How could a small helical protein hold on to a surface where greasy side chains sit among charges of both signs? Covering nonpolar groups is generally favorable, but stripping water from a charged group carries a cost unless a suitable partner takes its place. This site on a GCN5-like N-acetyltransferase from an unclassified Novosphingobium posed both problems at once, with aromatic rings and arginines on its strands and loops, and acidic residues on a neighboring helical stretch.

The target had this sequence: MFVRTERMFLRPAWPEDLDDLVEILGEEGVQCTVGVSPLLRDVAGIAAFLNRSSDPRLPHLVMYLRAPDGPRLVGGIALAADEDGGVEISYWIVARYRGRGFAREALRAVMNQARALGYRRVVAKHFAEGLATHRVLESVGFADTGKVHSRYSNARGMEFAARTYVADLATRPWHGLPDADVIAPAPAMCA

The starting design was a 64-residue minibinder: SSDIEELLKAWFGGDFKKAFDLLMRKVFDPDIDPELKAKFEKIQDILMHNPGIPYDEFEKQFNQ

Structure prediction before any mutation:
């Protein structure tokens, strides 16, 4: 899956991304995280993420700023299977790009793609420490369920309270977010 | 152009990151010749719509 947004390209994570991702994890850390992914916890998790087979219905995307001097890594966004036939969305933003609307821009694009793929329900799990993140989630159609669970926080290195948000995609299509081009379903990159 | 050849060699040779990075540099270069930019944009649209496209089919679409 390739997605073009106003400022970014979202593309499949490739094995060649390993060095860039390891550098980000080691030097800047992941600062804005929704849906804690164990795969971004250490170098082995990054390598496993990069080497997994792509499921075209569960995209794993890296986010690049489209800039005149070349692409810059902004973060990542993914869909993973959830227990009730829905999907969980997760994302992370490199610290220097936080607070610039990139998370919302990516979320709008991927939520539109999740609807096009036929998903009716998307779950996001947000740590209570990230007040700005709940506003971003709500701006793209997530509602707070009031459910709280303990989950491992990669940013904190420990278990921490996470709040569950749900977006119902079975309602009318979101008409206010036409700023993204969905170019193609996830490619057969492993062929 | 030699940049187009380098991009296509990288992509069809399996170095997708190299090809993608080159494509992005050309498409967003403010000084790029508009006709050359249009060629890179056409390459972008073909490859992103069918990333597994065989070279022979790509060449047919690109030369249309």
């Amino acid at each position: 899956m390739f997605v073009r947004t106003e400022r970014m390209f979202l593309r499949p994570a490739w094995p060649e991304d390993l060095d860039d991702l390891v550098e980000i994890l080691g030097e800047e850390g992941v600062q804005c995280t929704v849906g804690v992914s164990p795969l971004l916890r250490d170098v082995a998790g990054i390598a496993a993420f990069l080497n997994r087979s792509s499921d075209p219905r569960l995209p794993h995307l890296v986010m690049y700023l489209r800039a005149p001097d070349g692409p810059r890594l902004v973060g990542g966004i993914a869909l993973a299977a959830d227990e009730d036939g829905g999907v969980e969305i997760s994302y992370w933003i490199v610290a220097r790009y936080r607070g610039r609307g990139f998370a919302r821009e990516a979320l709008r694009a991927v939520m539109n793609q999740a609807r096009a793929l036929g998903y009716r329900r998307v779950v996001a799990k947000h740590f209570a420490e990230g007040l700005a993140t709940h506003r971003v989630l709500e701006s793209v159609g997530f509602a707070d369920t009031g459910k709280v669970h303990s989950r491992y926080s990669n940013a904190r290195g420990m278990e921490f309270a996470a709040r569950t948000y749900v977006a119902d995609l079975a309602t009318r299509p979101w008409h206010g977010l036409p700023d993204a081009d969905v170019i193609a379903p996830a490619p057969a990159m492993c062929a | 152009s030699s940049d187009i050849e380098e991009l296509l060699k990288a992509w069809f040779g399996g170095d997708f990151k190299k090809a993608f990075d080159l494509l992005m540099r050309k498409v967003f270069d403010p000084d790029i010749d508009p006709e050359l930019k249009a060629k890179f944009e056409k390459i972008q649209d073909i490859l992103m719509h069918n990333p597994g496209i065989p070279y022979d089919e790509f060449e047919k679409q690109f030369n249309q």

All structures and binding effects described here were computed, and none was measured. The starting design had no reliably predicted position on the target. Each candidate was made from the incumbent, meaning the best design so far, and compared with it.

The first candidate changed binder methionine 48 to phenylalanine, and its rank was essentially unchanged. The substitution put a rigid aromatic ring in place of a flexible side chain in helix 3, but neither version could be placed on the target with confidence, so there were no dependable contacts to compare. The starting design remained the incumbent.

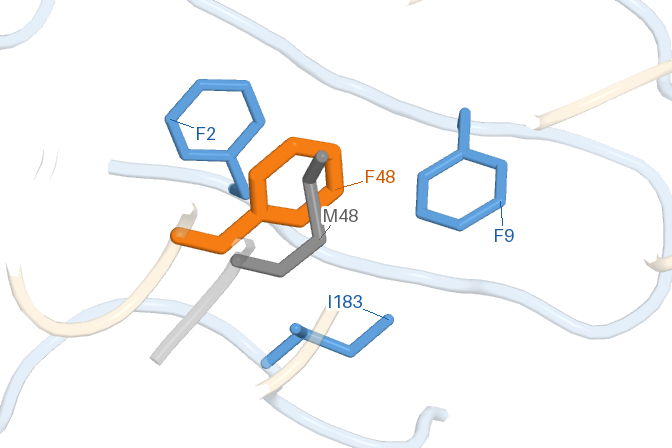
Binder methionine 48 to phenylalanine with target Phe2, Phe9 and Ile183, showing the old side chain in gray, the new one in orange and target residues in blue. The close-ups each come from a single predicted structure, whose polar contacts are dashed; the text follows the consensus of the predictions, so the two can differ.

The second candidate combined phenylalanine 16 to histidine, leucine 22 to glutamate, methionine 48 to phenylalanine and histidine 49 to arginine. It ranked higher and became the incumbent. The binder now adopted a defined position. In helix 2, His16 lay against target Trp14, while Glu22 made no consistent contact. In helix 3, Phe48 met a hydrophobic patch formed by target Phe2, Phe9 and Ile183, and Arg49 grazed target Ile183, Ala184 and Pro185. Rings resting on nonpolar surfaces plausibly helped, but no single substitution could take the credit, and Phe48 alone had not been enough.

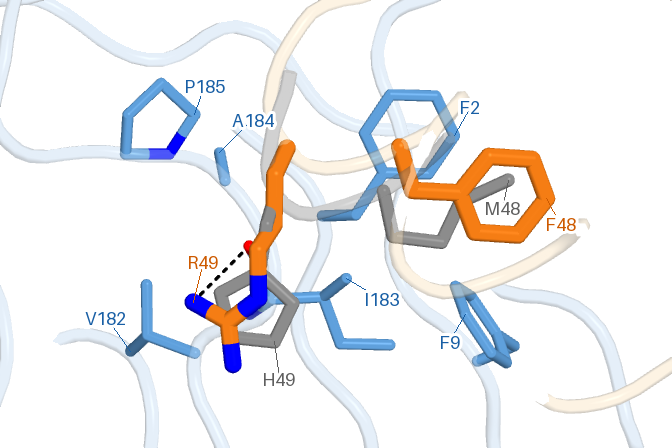
Binder methionine 48 to phenylalanine and histidine 49 to arginine, with target Phe2, Phe9, Val182, Ile183, Ala184 and Pro185.

Changing phenylalanine 28 to threonine, in helix 2, was predicted to strengthen binding greatly. The phenylalanine had rested against target Arg66. Threonine kept that contact, reached Ala67 and Pro68 of the target, and formed a hydrogen bond to the Ala67 backbone. Binder Met24 also gained contact with target Arg66, and binder Arg25 with target Asp69. A smaller side chain bearing a hydroxyl probably let the helix settle closer to this target loop. Thr28 was carried forward.

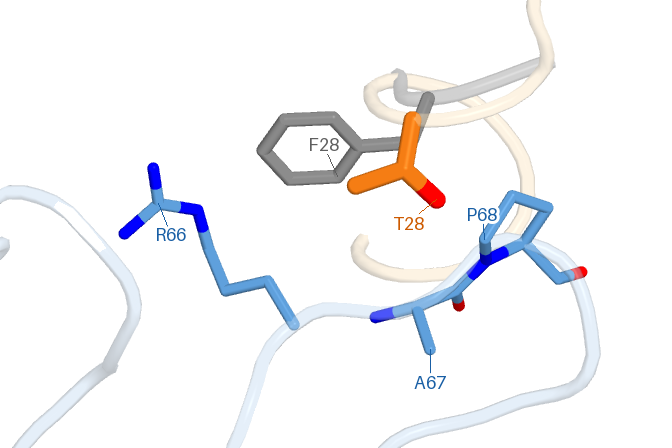
Binder phenylalanine 28 to threonine, with target Arg66, Ala67 and Pro68.

The next candidate changed phenylalanine 20 to tyrosine and ranked far lower. From helix 2, Phe20 had nestled among target Phe9, Arg11, Trp14, Tyr64 and Pro71, whereas the tyrosine variant had no dependable placement. Tyrosine adds only a hydroxyl, but an enclosed hydroxyl needs both room and a hydrogen-bonding partner, and this arrangement of the interface may have lacked one or the other. The incumbent kept Phe20.

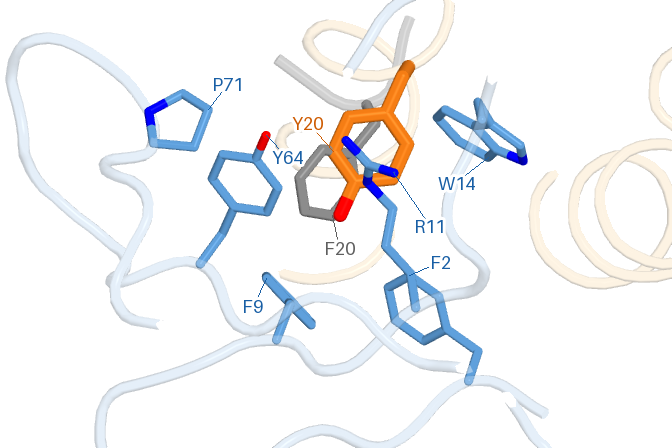
Binder phenylalanine 20 to tyrosine, with target Phe2, Phe9, Arg11, Trp14, Tyr64 and Pro71.

Arginine 25 to serine, also in helix 2, was predicted to weaken binding sharply. The arginine had lain against target Asp69 and Gly70, while serine only brushed Pro68, Gly70 and Pro71. The loss spread to neighbors, as binder Met24 lost its packing against target Arg66 and binder Thr28 against target Pro68. The long, positive side chain may have steadied the helix beside this stretch and its aspartate, a job for which serine lacked the reach. Arg25 stayed.

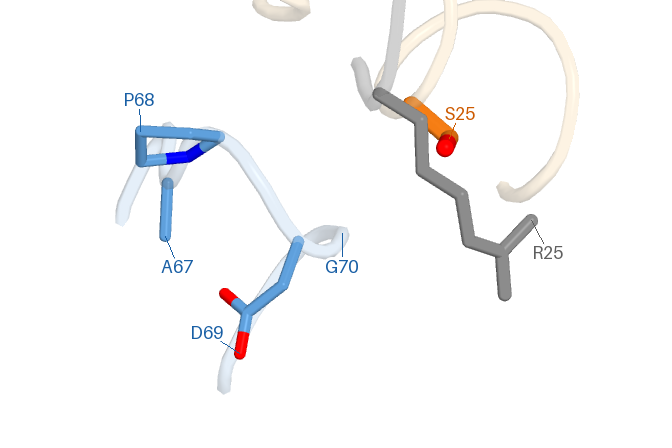
Binder arginine 25 to serine, with target Ala67, Pro68, Asp69 and Gly70.

Aspartate 15 to lysine, phenylalanine 20 to tyrosine and glutamine 44 to tyrosine came as a set, which was predicted to be advantageous. The binder shifted on the target. Its loop residue Asp15 had sat near the like charge of target Glu16, and Lys15 removed that pairing while making only slight contact. Binder His16, Lys17 and Lys18 gained backbone hydrogen bonds to the same glutamate. Tyr20 retained the old ring's contacts with target Phe9, Arg11 and Trp14, but exchanged Tyr64 and Pro71 for Phe2. In helix 3, where Gln44 had touched target Phe9, Tyr44 lay against target Arg4 and Ile183.

The move cost binder Lys17 its packing against target Asp17, and binder Met24 its packing against target Arg66 and Pro71. Nevertheless, all three substitutions entered the incumbent, including the tyrosine that had fared so poorly alone. Perhaps the shift made room for its hydroxyl, although it remained unclear whether Tyr20 contributed to the gain or was merely accommodated.

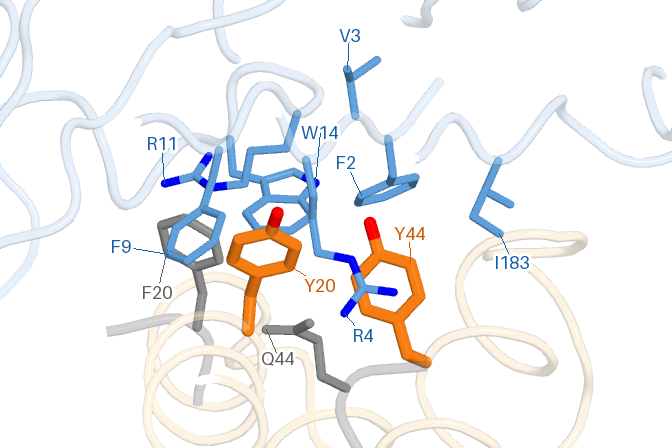
Binder phenylalanine 20 to tyrosine and glutamine 44 to tyrosine, with target Phe2, Val3, Arg4, Phe9, Arg11, Trp14 and Ile183.

With aspartate 21 changed to isoleucine in helix 2, the candidate ranked far lower and was set aside. Asp21 had only skimmed target Pro71, yet the variant could no longer be positioned reliably. So faint a contact did not explain so large an effect, though a branched, nonpolar side chain may have fitted poorly where a small polar one had sat.

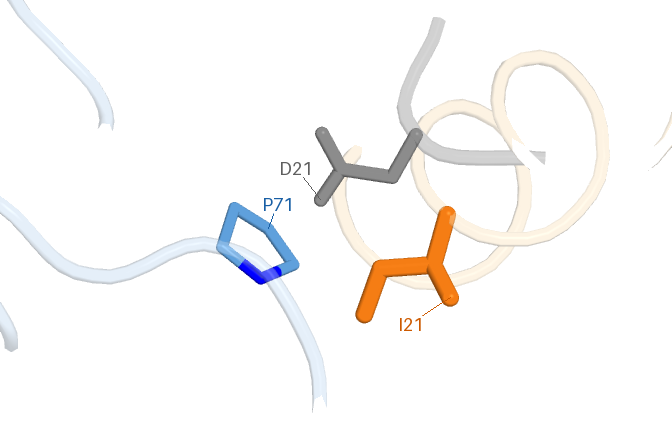
Binder aspartate 21 to isoleucine, with target Pro71.

Threonine 28 to aspartate was predicted to strengthen binding. Since the shift, Thr28 had been resting on target Phe9. Aspartate instead formed a salt bridge with target Arg66, and binder Met24 regained its contact with that arginine, although binder Lys18 lost its backbone hydrogen bond to target Glu16. Pairing a carboxylate with the positive guanidinium group probably outweighed the loss. Both gains at position 28 thus came with a short side chain making a polar interaction with the same target loop. Asp28 joined the incumbent.

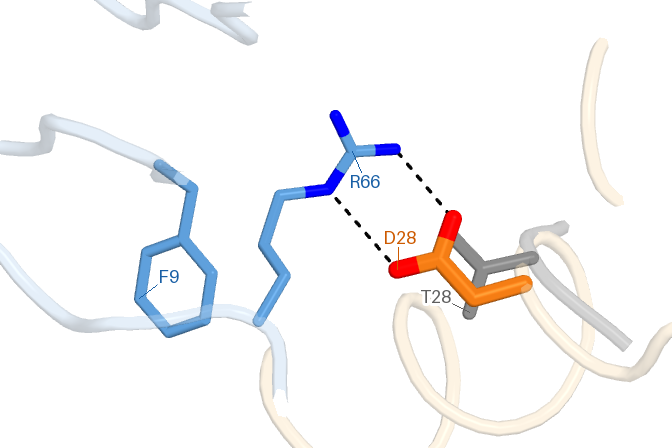
Binder threonine 28 to aspartate, with target Phe9 and Arg66.

In helix 1, tryptophan 11 to isoleucine was predicted to be severely damaging. Binder Trp11 had leaned against target Trp14, and after the substitution no trustworthy arrangement of the complex emerged. Isoleucine is hydrophobic too, so the likely requirement was the broad, flat indole ring, whether for covering the target's tryptophan or for supporting the binder's own fold. Trp11 was retained.

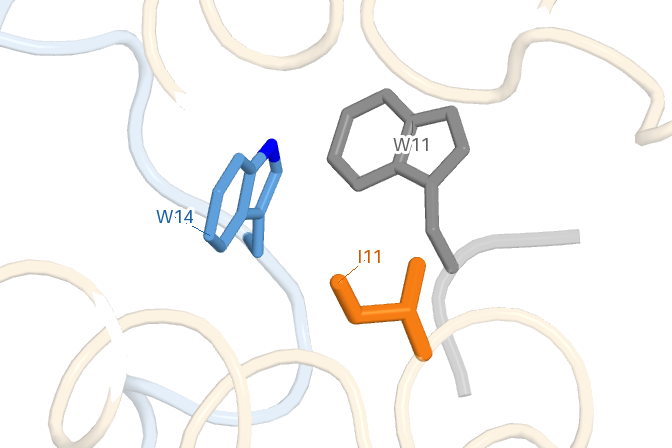
Binder tryptophan 11 to isoleucine, with target Trp14.

Lysine 15 to asparagine was predicted to be tolerated, with no clear gain, so the incumbent stood. Either residue made only glancing contact with target Glu16. A positive charge at this loop position therefore seemed unnecessary. If the earlier replacement of Asp15 had helped, removal of its negative charge was the likelier reason.

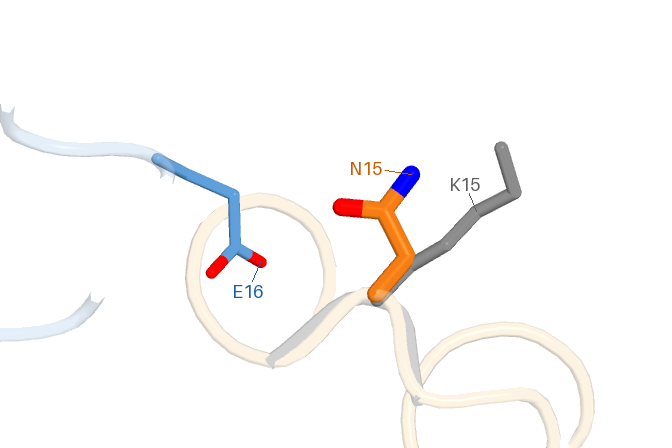
Binder lysine 15 to asparagine, with target Glu16.

Changing histidine 16 to asparagine left the rank about where it was. Like histidine, asparagine sat against target Trp14 and made a backbone hydrogen bond to target Glu16. A main-chain bond can survive a change of side chain, which may explain why the ring was dispensable. The incumbent kept His16.

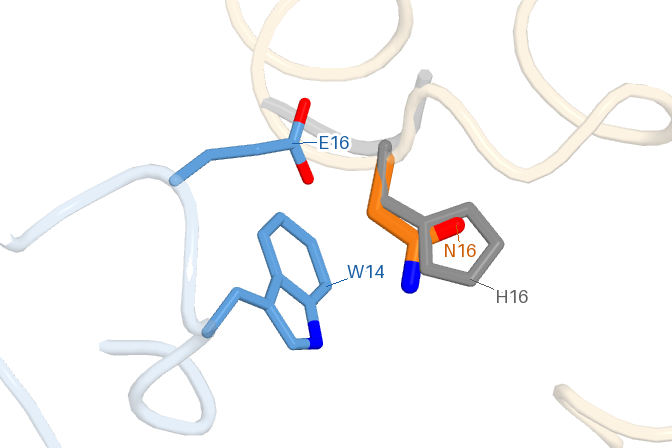
Binder histidine 16 to asparagine, with target Trp14 and Glu16.

Aspartate 45 to glutamate, in helix 3, made no appreciable difference to predicted binding and was not adopted. Both side chains lay at the very edge of contact with target Ile183. The extra methylene preserved the charge and apparently brought nothing useful within reach.

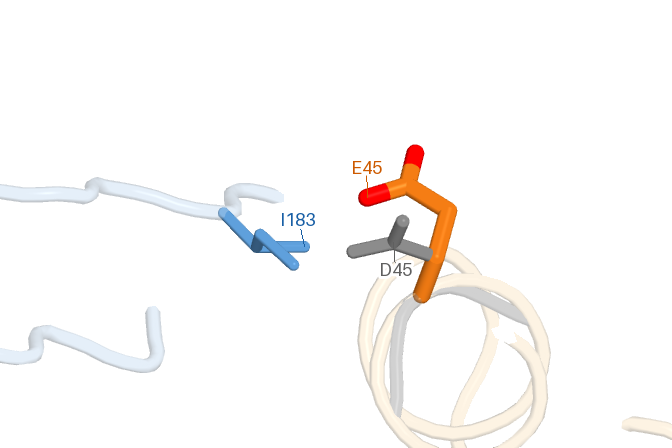
Binder aspartate 45 to glutamate, with target Ile183.

The substitution of lysine 17 to serine, in helix 2, was predicted to weaken binding greatly. Lys17 had formed salt bridges with target Asp17 and Asp20 and a hydrogen bond with target Tyr64, despite lying near the positive charge of target Arg11. Serine preserved the packing and backbone hydrogen bond with target Glu16, and even gained a hydrogen bond to Arg11, but it lost the links to the aspartates and the tyrosine. That network appeared to be worth much more than relief from a nearby like charge, and Lys17 stayed.

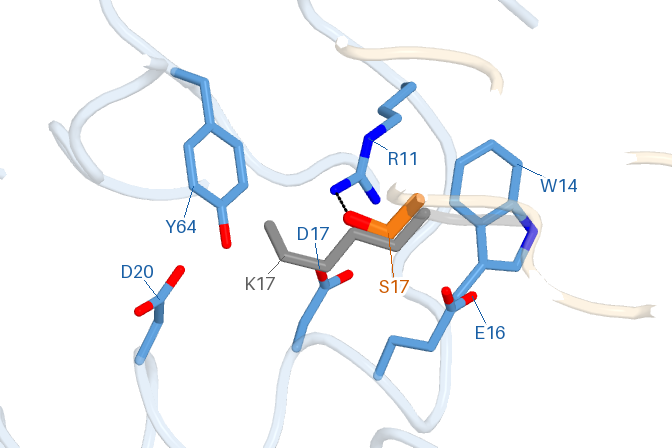
Binder lysine 17 to serine, with target Arg11, Trp14, Glu16, Asp17, Asp20 and Tyr64.

A candidate changing arginine 49 to threonine ranked about level with the incumbent and did not replace it. Arg49 had rested against target Ile183, while threonine found no lasting partner, and binder Tyr44 lost its own contact with Ile183 as well. These particular contacts therefore seemed to contribute little.

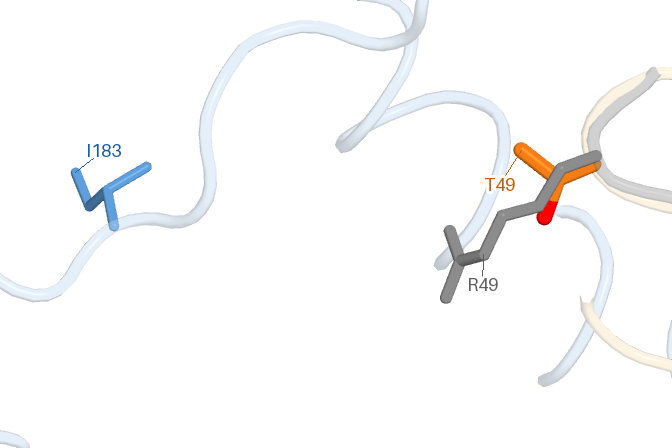
Binder arginine 49 to threonine, with target Ile183.

Histidine 16 to asparagine, aspartate 21 to glutamine, valine 27 to asparagine and glutamate 41 to valine were tried together, and the candidate ranked far lower. In the incumbent, His16 had engaged target Trp14 and Glu16, Asp21 had come to rest against target Pro71, Val27 had grazed target Arg4, and Glu41 in helix 3 had formed a salt bridge with that arginine. The variant had no reliable placement. Because Asn16 had been tolerated alone, suspicion fell on the other substitutions or on their combination. Losing the salt bridge and disturbing position 21 were both plausible causes, but neither was isolated. None of the four was kept.

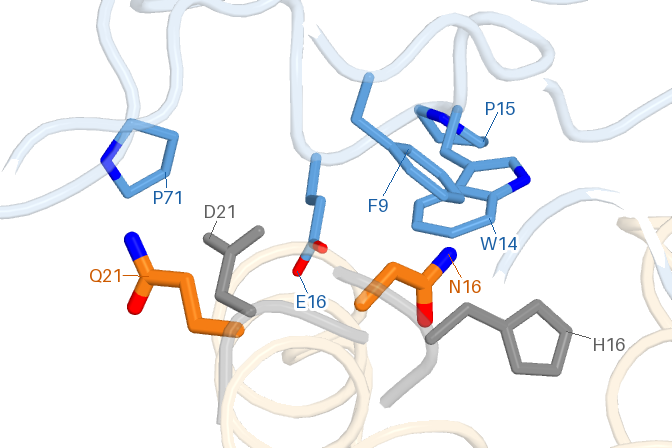
Binder histidine 16 to asparagine and aspartate 21 to glutamine, with target Phe9, Trp14, Pro15, Glu16 and Pro71.

The best design overall was therefore the candidate that introduced Asp28, which also carried Lys15, His16, Tyr20, Glu22, Tyr44, Phe48 and Arg49. It ranked far higher than the starting design, and its interface was predicted with confidence.

Its sequence was: SSDIEELLKAWFGGKHKKAYDELMRKVDDPDIDPELKAKFEKIYDILFRNPGIPYDEFEKQFNQ

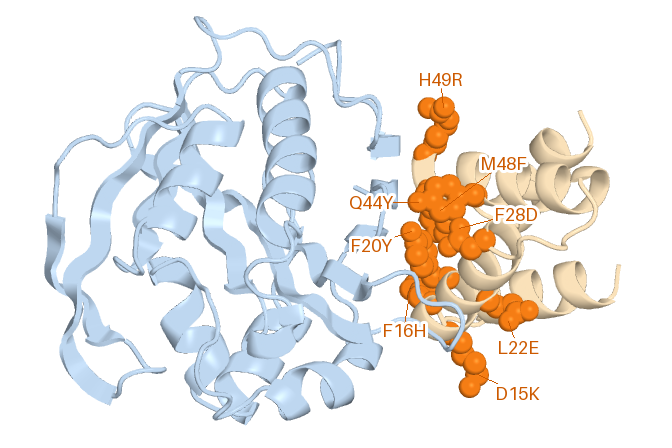
The whole final complex, with the target in pale blue, the binder in pale orange and the side chains that differ from the start as orange spheres.

Taken together, the predictions favored an aromatic center flanked by matched charges. Binder position 20 supplied a ring against target Phe2, Phe9, Arg11 and Trp14, with tyrosine accepted only alongside other substitutions and a shifted binder. Position 11 favored tryptophan against target Trp14. Binder Met24, Tyr44, Phe48 and Pro51 extended the packing across the target's strands, although their separate contributions to this interface were not established. Around that center, the predictions favored a long positive side chain at position 17 for target Asp17 and Asp20, a short acidic one at position 28 for target Arg66, and backbone hydrogen bonds from the start of helix 2 to target Glu16. An acid at position 41, facing target Arg4, was probably worth keeping too.

Binder positions 15, 16, 45 and 49 accepted the polar alternatives tried, though an acid at position 15 may have been a liability beside target Glu16. What the predictions argued against was shortening Lys17 to serine, doing the same to Arg25 (tested only before the shift), and placing isoleucine at position 11 or 21. They favored side chains with the shape, reach and charge to suit their particular neighbors on the target.